# Side-chain swaps in a nanobody against a Bdellovibrionales lytic transglycosylase domain protein

The starting design is a 114-residue nanobody that sits against a mostly helical patch of its target, a lytic transglycosylase domain-containing protein from Bdellovibrionales. All structures and outcomes here are computed predictions, so real binding could differ.

Target: MKTKQFTKWSFVIISAFTLSFYVENLFAAYDDHAGQGEISSATVSRLVHARELLGSSYEGSLAEKSASMPSVTNFVYTTFQEKLDGKWKKYAANLSATIISESERFGIDPIFVMAVIQTESQFDPTIIGSFGEIGLMQIKPDTAKWIAQKQGIAWKGKSTLKNPVMNVRIGIAYMSFLRKNFSGAARHYVAAYNMGPANVRKLASQSIQPKEYSSRVMTNYNQIYGMLVKVDAVAKL

Starting nanobody: QVQLQESGGGLVQAGGSLRLSCAASGSISSRSIAGWYRQAPGKQREFVAISFSSEKIYAGSVKGRFTISRDNAKNTVYLQMNSLEPEDTAVYYCNVMEDIDEYWGQGTQVTVSA

Co-folded model of the target and the binder:
């Protein structure tokens, strides 16, 4: 098993200017009447899910601060270019396109998908987990098989999951299934990605809320948003 | 089931332009990932550009010089290549990923002379 650590990027000072949240709330996404500064449907979808994940921490967050960005696509691509190793760099364009497209289709924040990938595999597509989890999003083959069936995806065995593009497609679909299964309760469906929905429900019936996995994912989520905002600030100079 | 045919390659001098076309034998959805890769002699195939939905991604080495576009009504993907350099010499391959299926063309040769 290979593990790679990609946490050396540190954030510097972030300028907090905070009125954009109330402007968005006072008017639906359409108060930008001239089309100038209009927030794209992809950005709305991303930030709706960011608000769900962060809850009360969304106000003043780096995710909220990113609302003025026209697109996260180039950031996602550059991240895969830097984090994928060797021969896997050739997948960076297709991985990025798949993450952006499937995240928008399911209403999931693509930055959250990247945080899950960082947590699960540190962007190493070759990782095999202790319980047979495969690849970038560490999906068990049995889970992937029934998600693929539900999504109309042809399932060709474990080799399907060793293709990193298919791995991410199925992983996003599985996260979407869990999100719907728990009615958008992020504390539950994020934990369920790690331990399965049955175990989360069993613990919930005992008033136990597992937090370890969700805390690691959300730490990575905030770090990746920090890099996004930093890259955007540098690009504007 | 989708067949891809590239055209528009050839010999051009440095600084010149070429436009590659990739015609698909069937309908390609606007959600498909369609694009161009290239392989120079002795090198591995490398990414050039992709188009998907309303988004485009370019390799750093071609950004600002190459433009990808699509005409979904004609099931055709284009690569406009400007300011060509000898280092752009390669076989250019069209690629389309439609749902779970990936399709490749046979390639078209682009040669840029000094």
């Amino acid at each position: 098993m290979k593990t790679k650590q990609f946490t050396k990027w540190s954030f510097v000072i972030i300028s907090a200017f905070t009125l954009s949240f109330y402007v968005e709330n006072l008017f639906a996404a359409y108060d930008d009447h001239a089309g100038q500064g209009e927030i794209s449907s992809a950005t709305v979808s991303r930030l709706v899910h960011a608000r769900e994940l962060l809850g009360s921490s969304y106000e003043g967050s780096l995710a909220e601060k990113s609302a003025s960005m026209p697109s996260v696509t180039n950031f996602v691509y550059t991240t895969f270019q830097e984090k994928l190793d060797g021969k896997w760099k050739k997948y960076a364009a297709n991985l990025s396109a798949t993450i952006i497209s499937e995240s928008e289709r399911f209403g999931i924040d693509p930055i959250f998908v990247m945080a899950v990938i960082q947590t699960e595999s540190q962007f190493d597509p070759t990782i095999i987990g202790s319980f047979g989890e495969i690849g970038l999003m560490q999906i068990k083959p049995d889970t992937a098989k029934w998600i693929a069936q539900k999504q109309g995806i042809a399932w060709k065995g474990k080799s399907t999951l060793k293709n990193p593009v298919m791995n991410v497609r199925i992983g996003i679909a599985y996260m979407s299934f869990l999100r719907k299964n728990f009615s958008g309760a992020a504390r539950h469906y994020v934990a369920a990605y790690n331990m399965g929905p049955a175990n989360v429900r069993k613990l919930a019936s005992q008033s136990i809320q597992p937090k370890e996995y969700s805390s690691r994912v959300m730490t990575n989520y905030n770090q990746i948003y920090g890099m996004l905002v930093k890259v955007d600030a540098v690009a504007k100079l | 089931q989708v067949q891809l045919q590239e055209s528009g390659g050839g010999l051009v001098q440095a600084g010149g332009s070429l436009r590659l076309s990739c015609a698909a034998s069937g309908s390609i959805s606007s959600r498909s990932i369609a694009g161009w890769y290239r392989q120079a002699p002795g090198k591995q195939r490398e990414f050039v550009a992709i188009s998907f939905s309303s988004e485009k991604i370019y390799a750093g080495s071609v950004k600002g010089r190459f433009t990808i576009s699509r005409d979904n009504a004609k099931n055709t993907v284009y690569l406009q290549m400007n300011s060509l350099e000898p280092e752009d010499t390669a076989v250019y391959y069209c690629n389309v990923m439609e749902d779970i299926d990936e399709y490749w063309g046979q390639g078209t040769q682009v040669t840029v002379s000094a």

Numbering is sequential along each chain, with no antibody scheme. The binder's I33, F47, I50, F52 and I57 form a hydrophobic face over target T73, Y77, A93, A97 and I100. Around it, binder E55 hydrogen-bonds to target S71 and T73, and binder Y37 to target N94. In CDR1, R31 pairs with target E102 but lies near the like-charged R105, while CDR3 reaches toward target I153, M166 and R169.

## Variant 1: I100P

Swapping the binder's I100 in CDR3 for proline ranks better, and this becomes the running best. The isoleucine rests against target I153, A154 and M166, whereas proline only grazes A154. Binder M97 also loses target V165, but neighbouring binder D99 trades its backbone hydrogen bond to target R169 for a salt bridge and packing. Proline restricts the backbone, so a more favourable loop shape may outweigh the lost hydrophobic contact.

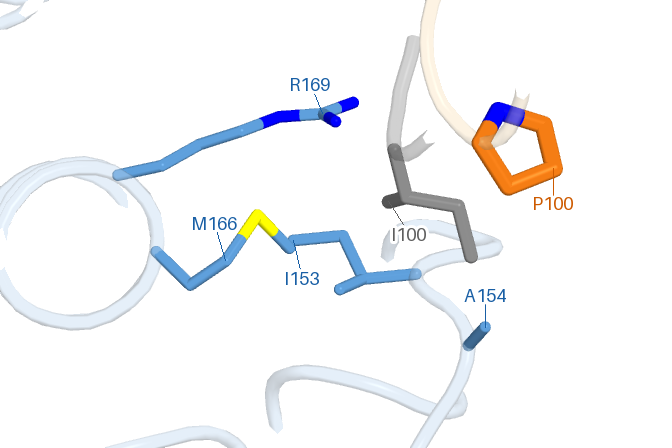
I100P with the old side chain in gray, the new one in orange, and target I153, A154, M166 and R169 in blue. In every panel, a dashed line is a polar contact in that particular model; the discussion ignores those that don't recur across predictions.

## Variant 2: I33L

I33L, in CDR1, comes out far behind in the prediction. Leucine keeps isoleucine's contact with target A97 and adds N94, while binder R31 settles against target R105 and binder I50 loses target A93. Moving the side-chain branch may disturb the hydrophobic face, though the contacts hardly explain so large a drop.

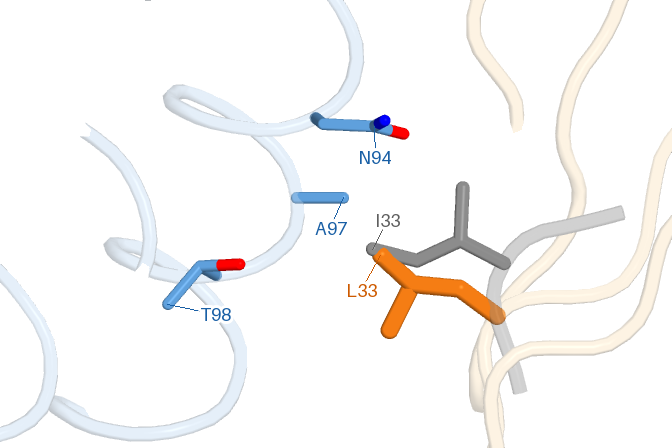
I33L beside target N94, A97 and T98.

## Variant 3: E55H+Y58I

The CDR2 pair E55H+Y58I ranks about level with the running best and is not kept. Glutamate hydrogen-bonds to target S71 and T73; histidine bonds to T73 and E104 and leans on target I100. Binder position 58 stays peripheral, and binder F52 loses target T73. Gains and losses may cancel, but the two swaps cannot be judged separately.

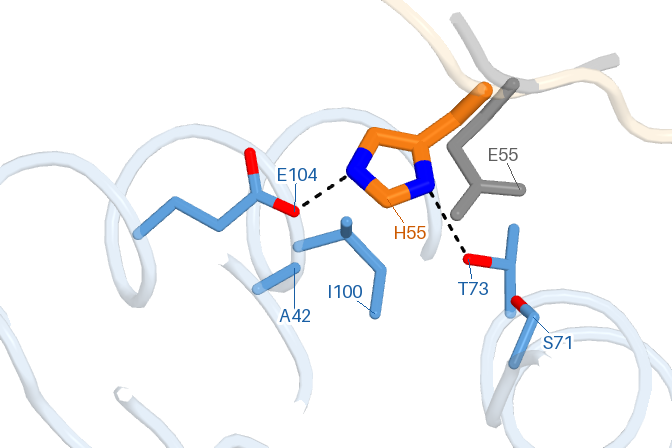
E55H among target A42, S71, T73, I100 and E104.

## Variant 4: F52D

With F52D in CDR2, the nanobody is predicted to bind far more weakly. The phenyl ring covers target T73, A97 and I100, and without it the binder cannot be placed reliably. Aspartate probably fails to fill that space and brings a charge onto a largely nonpolar surface.

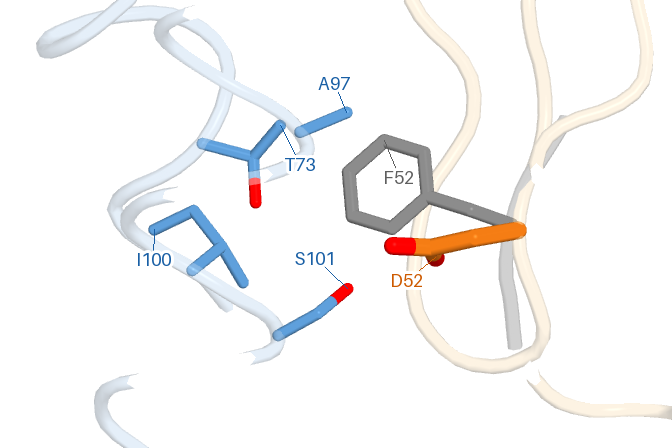
F52D laid onto the earlier design's pose, with target T73, A97, I100 and S101.

## Variant 5: E55R

Reversing a CDR2 charge with E55R ranks far worse. Arginine forms a salt bridge with target E104 and touches target I100, but gives up glutamate's hydrogen bonds to S71 and T73. The binder shifts, its F52 leaving target T73 and its M97 regaining target V165. The new ion pair seems a poor substitute for anchoring at T73.

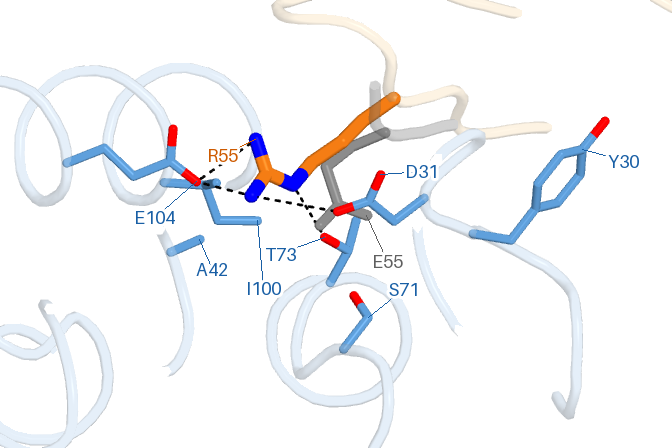
E55R with target residues including S71, T73, I100 and E104.

## Variant 6: I57V

I57V trims a single carbon from CDR2 and falls far behind in the prediction. Isoleucine lies against target T73 and Y77, while the valine variant has no dependable docked position. This suggests that isoleucine's extra reach matters, even though the swap looks conservative.

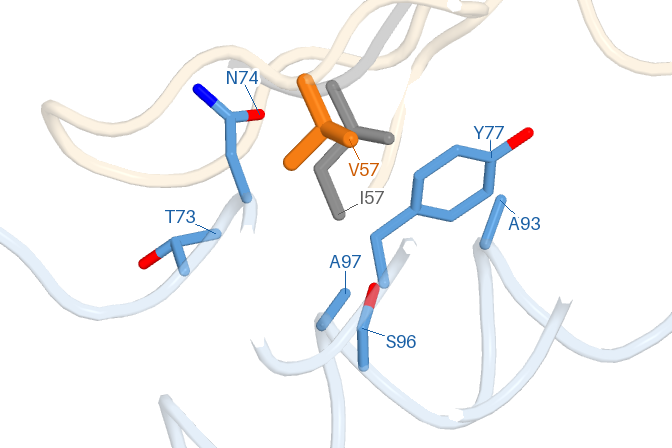
I57V near target T73, N74, Y77 and A93.

## Variant 7: I33Y

Tyrosine at CDR1 position 33, I33Y, makes predicted binding much weaker. Isoleucine sits on target A97, and with tyrosine no trustworthy arrangement emerges. A small alanine lets the binder approach the helix closely, likely leaving little room for a ring. Taken with I33L, this points to a need for isoleucine's particular shape.

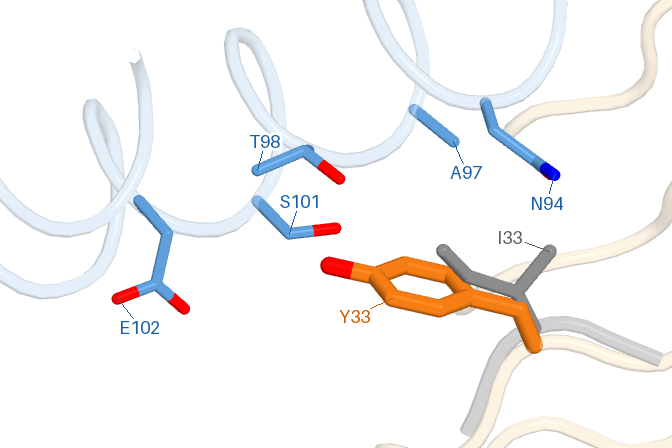
I33Y superimposed on the earlier design's pose, with target N94, A97, T98, S101 and E102.

## Variant 8: S53L

S53L, in CDR2, is predicted to bind more tightly and joins I100P in the running best. Serine has no lasting contact, whereas leucine lies against target S101 and E104. Binder R31 also gains a hydrogen bond to the target S101 backbone, a salt bridge with E104 and packing against R105. Leucine plausibly fills unused space along the helix, where even polar residues offer carbon atoms to rest on.

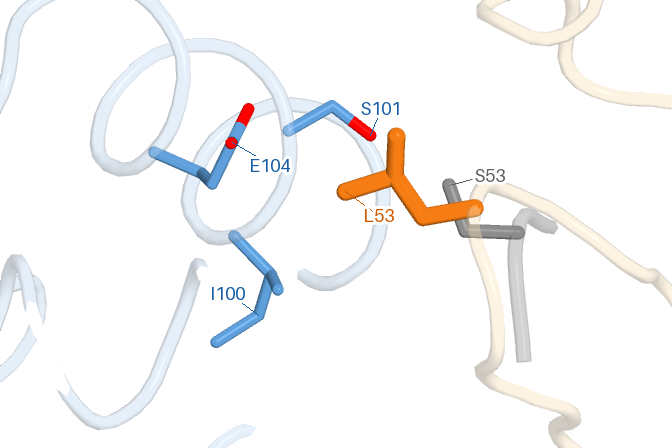
S53L next to target I100, S101 and E104.

## Variant 9: L53I+S54G

Together, L53I+S54G in CDR2 come out ahead in the prediction, and both carry forward. Isoleucine keeps leucine's contacts with target S101 and E104 and adds target I100. The serine at 54 only brushes target H33, and glycine has no consistent partner. Either the added hydrophobic contact or glycine's backbone freedom could help; neither swap is tested alone.

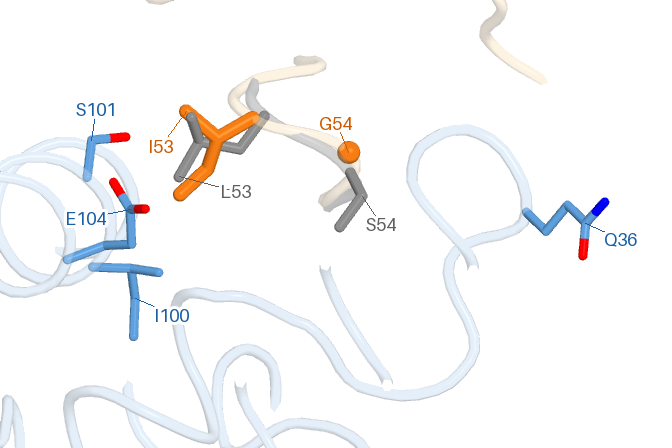
L53I+S54G with target Q36, I100, S101 and E104.

## Variant 10: E55R

On the updated CDR2, E55R ranks far worse than the running best. Arginine again exchanges the bonds to target S71 and T73 for contacts with target I100 and E104. This time binder R31 loses its salt bridge to E104, and binder I53 comes away from target I100 and E104. Besides dropping the T73 anchor, arginine appears to compete with its own neighbours.

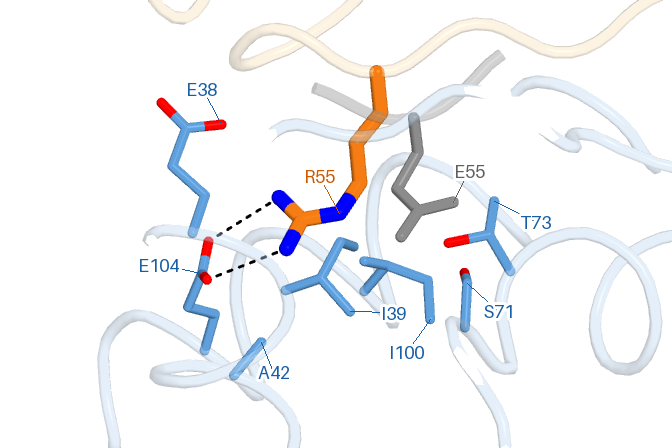
E55R alongside target residues including A42, S71, T73, I100 and E104.

## Variant 11: R31Y

Predicted binding is far weaker with R31Y in CDR1. Arginine bonds to the target S101 backbone, pairs with E104 and lies along R105; the tyrosine variant's placement is uncertain. Tyrosine removes the like-charge encounter with R105, but it cannot form a salt bridge, which presumably matters more.

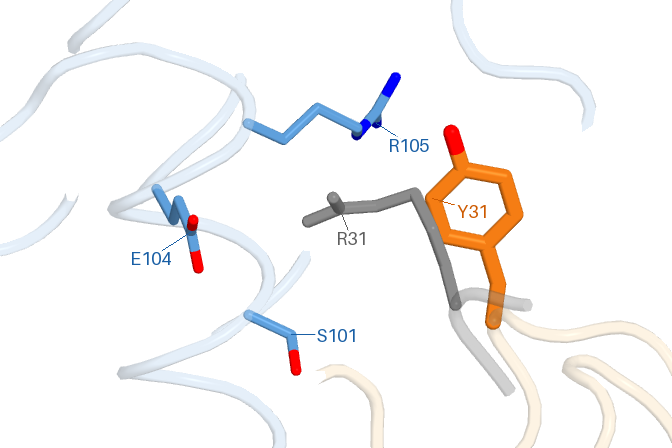
R31Y beside target S101, E104 and R105.

## Variant 12: I53W

Enlarging CDR2 position 53 with I53W ranks far worse. Isoleucine fits against target I100, S101 and E104, but tryptophan yields no convincing complex. Since both leucine and isoleucine are accommodated, the likely problem is the bulk of a rigid indole ring.

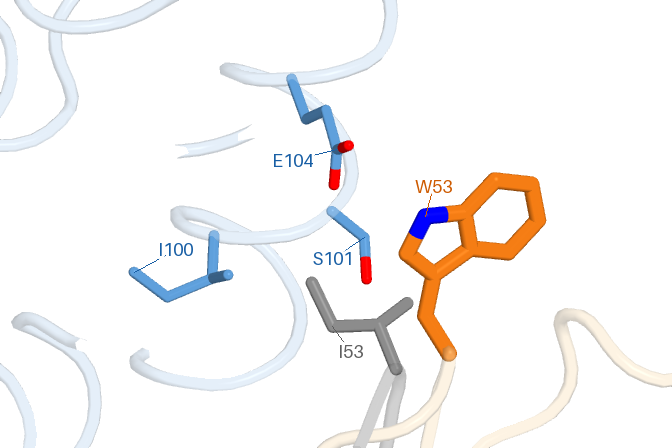
I53W near target I100, S101 and E104.

## Variant 13: E55S

E55S, in CDR2, ends up far behind in the prediction. Serine only skims target T73, so glutamate's hydrogen bonds to S71 and T73 disappear. Binder I53 also loses target I100 and E104, although binder R31's charge is no longer close to target R105. A hydroxyl can hydrogen-bond, but this one is probably on too short a side chain to hold the loop in place.

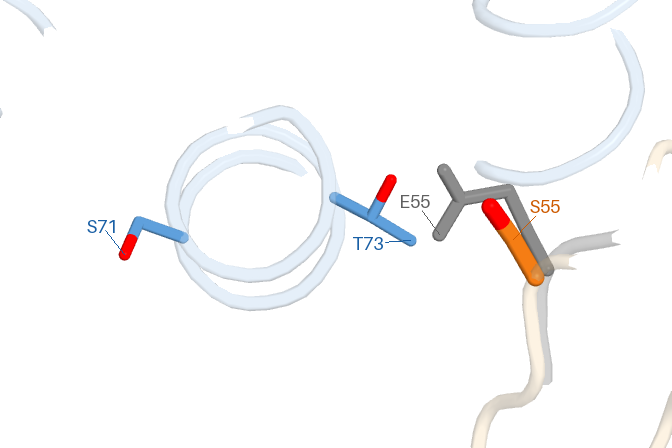
E55S with target S71 and T73.

## Variant 14: I57Y+P100L

Combining I57Y in CDR2 with P100L in CDR3 ranks far worse. Beforehand, binder I57 rests on target T73 and Y77 and binder P100 just reaches A154; afterwards the complex is too uncertain to read. Tyrosine could crowd the interface, or losing proline could loosen CDR3, and this variant cannot separate the two.

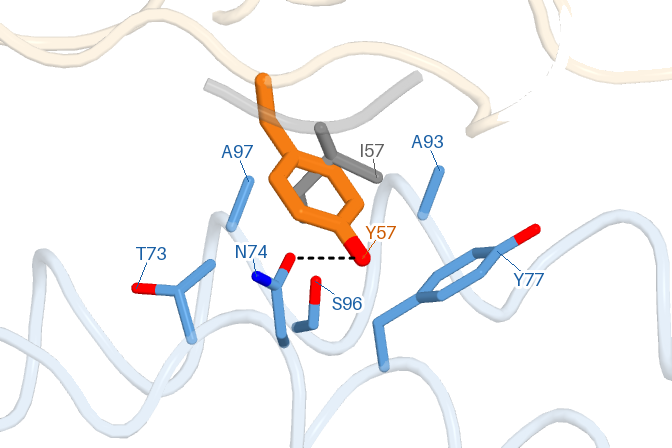
I57Y among target T73, N74, Y77 and A93.

## Variant 15: D99G

D99G, in CDR3, is predicted to bind more tightly and becomes the running best. Aspartate's salt bridge and packing with target R169 give way to a backbone hydrogen bond to that residue, and binder P100 now nestles against target I153 and M166. Glycine may let the loop bend so that proline reaches this hydrophobic patch, apparently worth more than the ion pair.

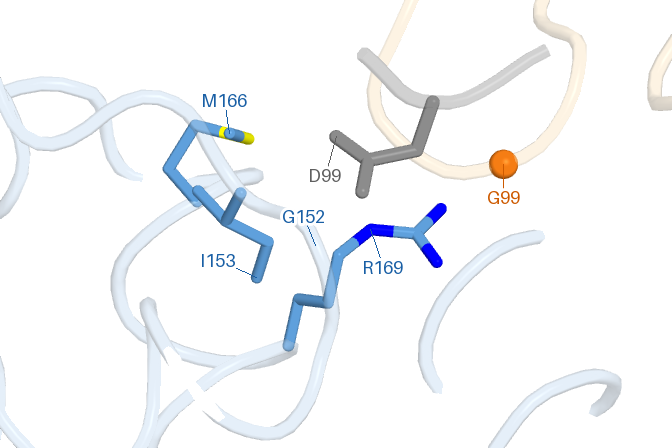
D99G with target G152, I153, M166 and R169.

## Variant 16: R31L

The CDR1 swap R31L comes out far behind in the prediction. Arginine engages target S101, E104 and R105, whereas leucine makes no sustained contact. As with tyrosine, the likely cost is losing a long side chain whose charged tip reaches polar partners.

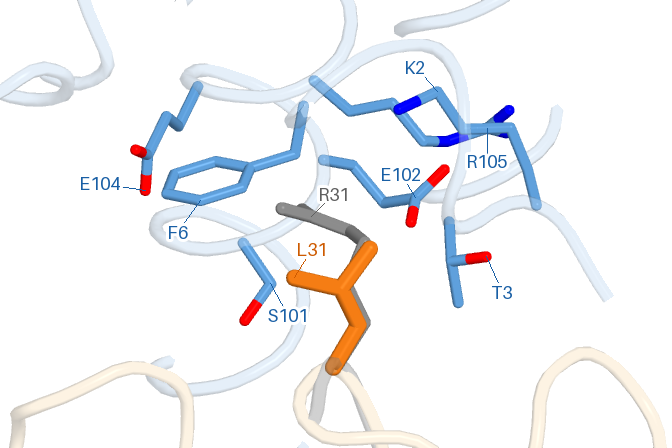
R31L with target residues including S101, E102, E104 and R105.

## The final design

The overall best is variant 15, which carries S53I+S54G+D99G+I100P relative to the starting nanobody and ranks far better than it, with a confidently predicted interface.

Final nanobody: QVQLQESGGGLVQAGGSLRLSCAASGSISSRSIAGWYRQAPGKQREFVAISFIGEKIYAGSVKGRFTISRDNAKNTVYLQMNSLEPEDTAVYYCNVMEGPDEYWGQGTQVTVSA

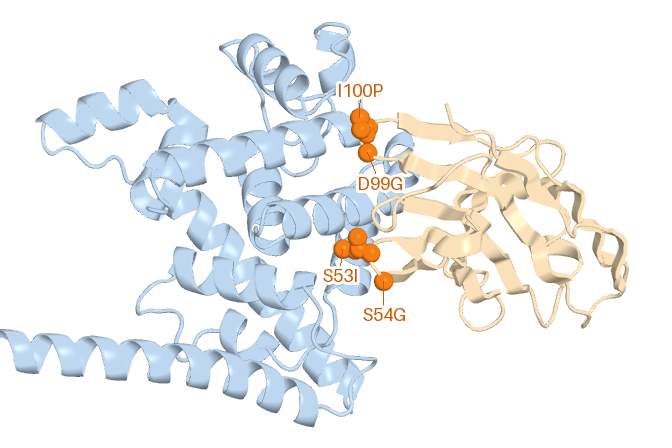
The whole final complex, with the target pale blue, the binder pale orange and side chains that differ from the start as orange spheres.

## What this target wants from a binder

The predictions favor a closely fitted hydrophobic face over target T73, Y77, A97 and I100: an aromatic ring at binder 52 and isoleucines at 33 and 57. Binder Y37, F47, I50 and M97 complete that surface around target A93 and N94, though none is varied here.

At the rim, they favor binder R31 facing target S101 and E104, with a medium aliphatic side chain at binder 53, best so far as isoleucine alongside G54. Binder 55 appears to need a hydrogen bond to target T73, which glutamate supplies, as does histidine in the variant with Y58I. In CDR3, G99 and P100 combine a backbone bond to target R169 with packing on I153 and M166.

The swaps to avoid, by these predictions, are aspartate at binder 52, large rings at 33 or 53, tyrosine or leucine at 31, and arginine or serine at 55. Even small changes of shape at 33 and 57 are expected to weaken binding sharply.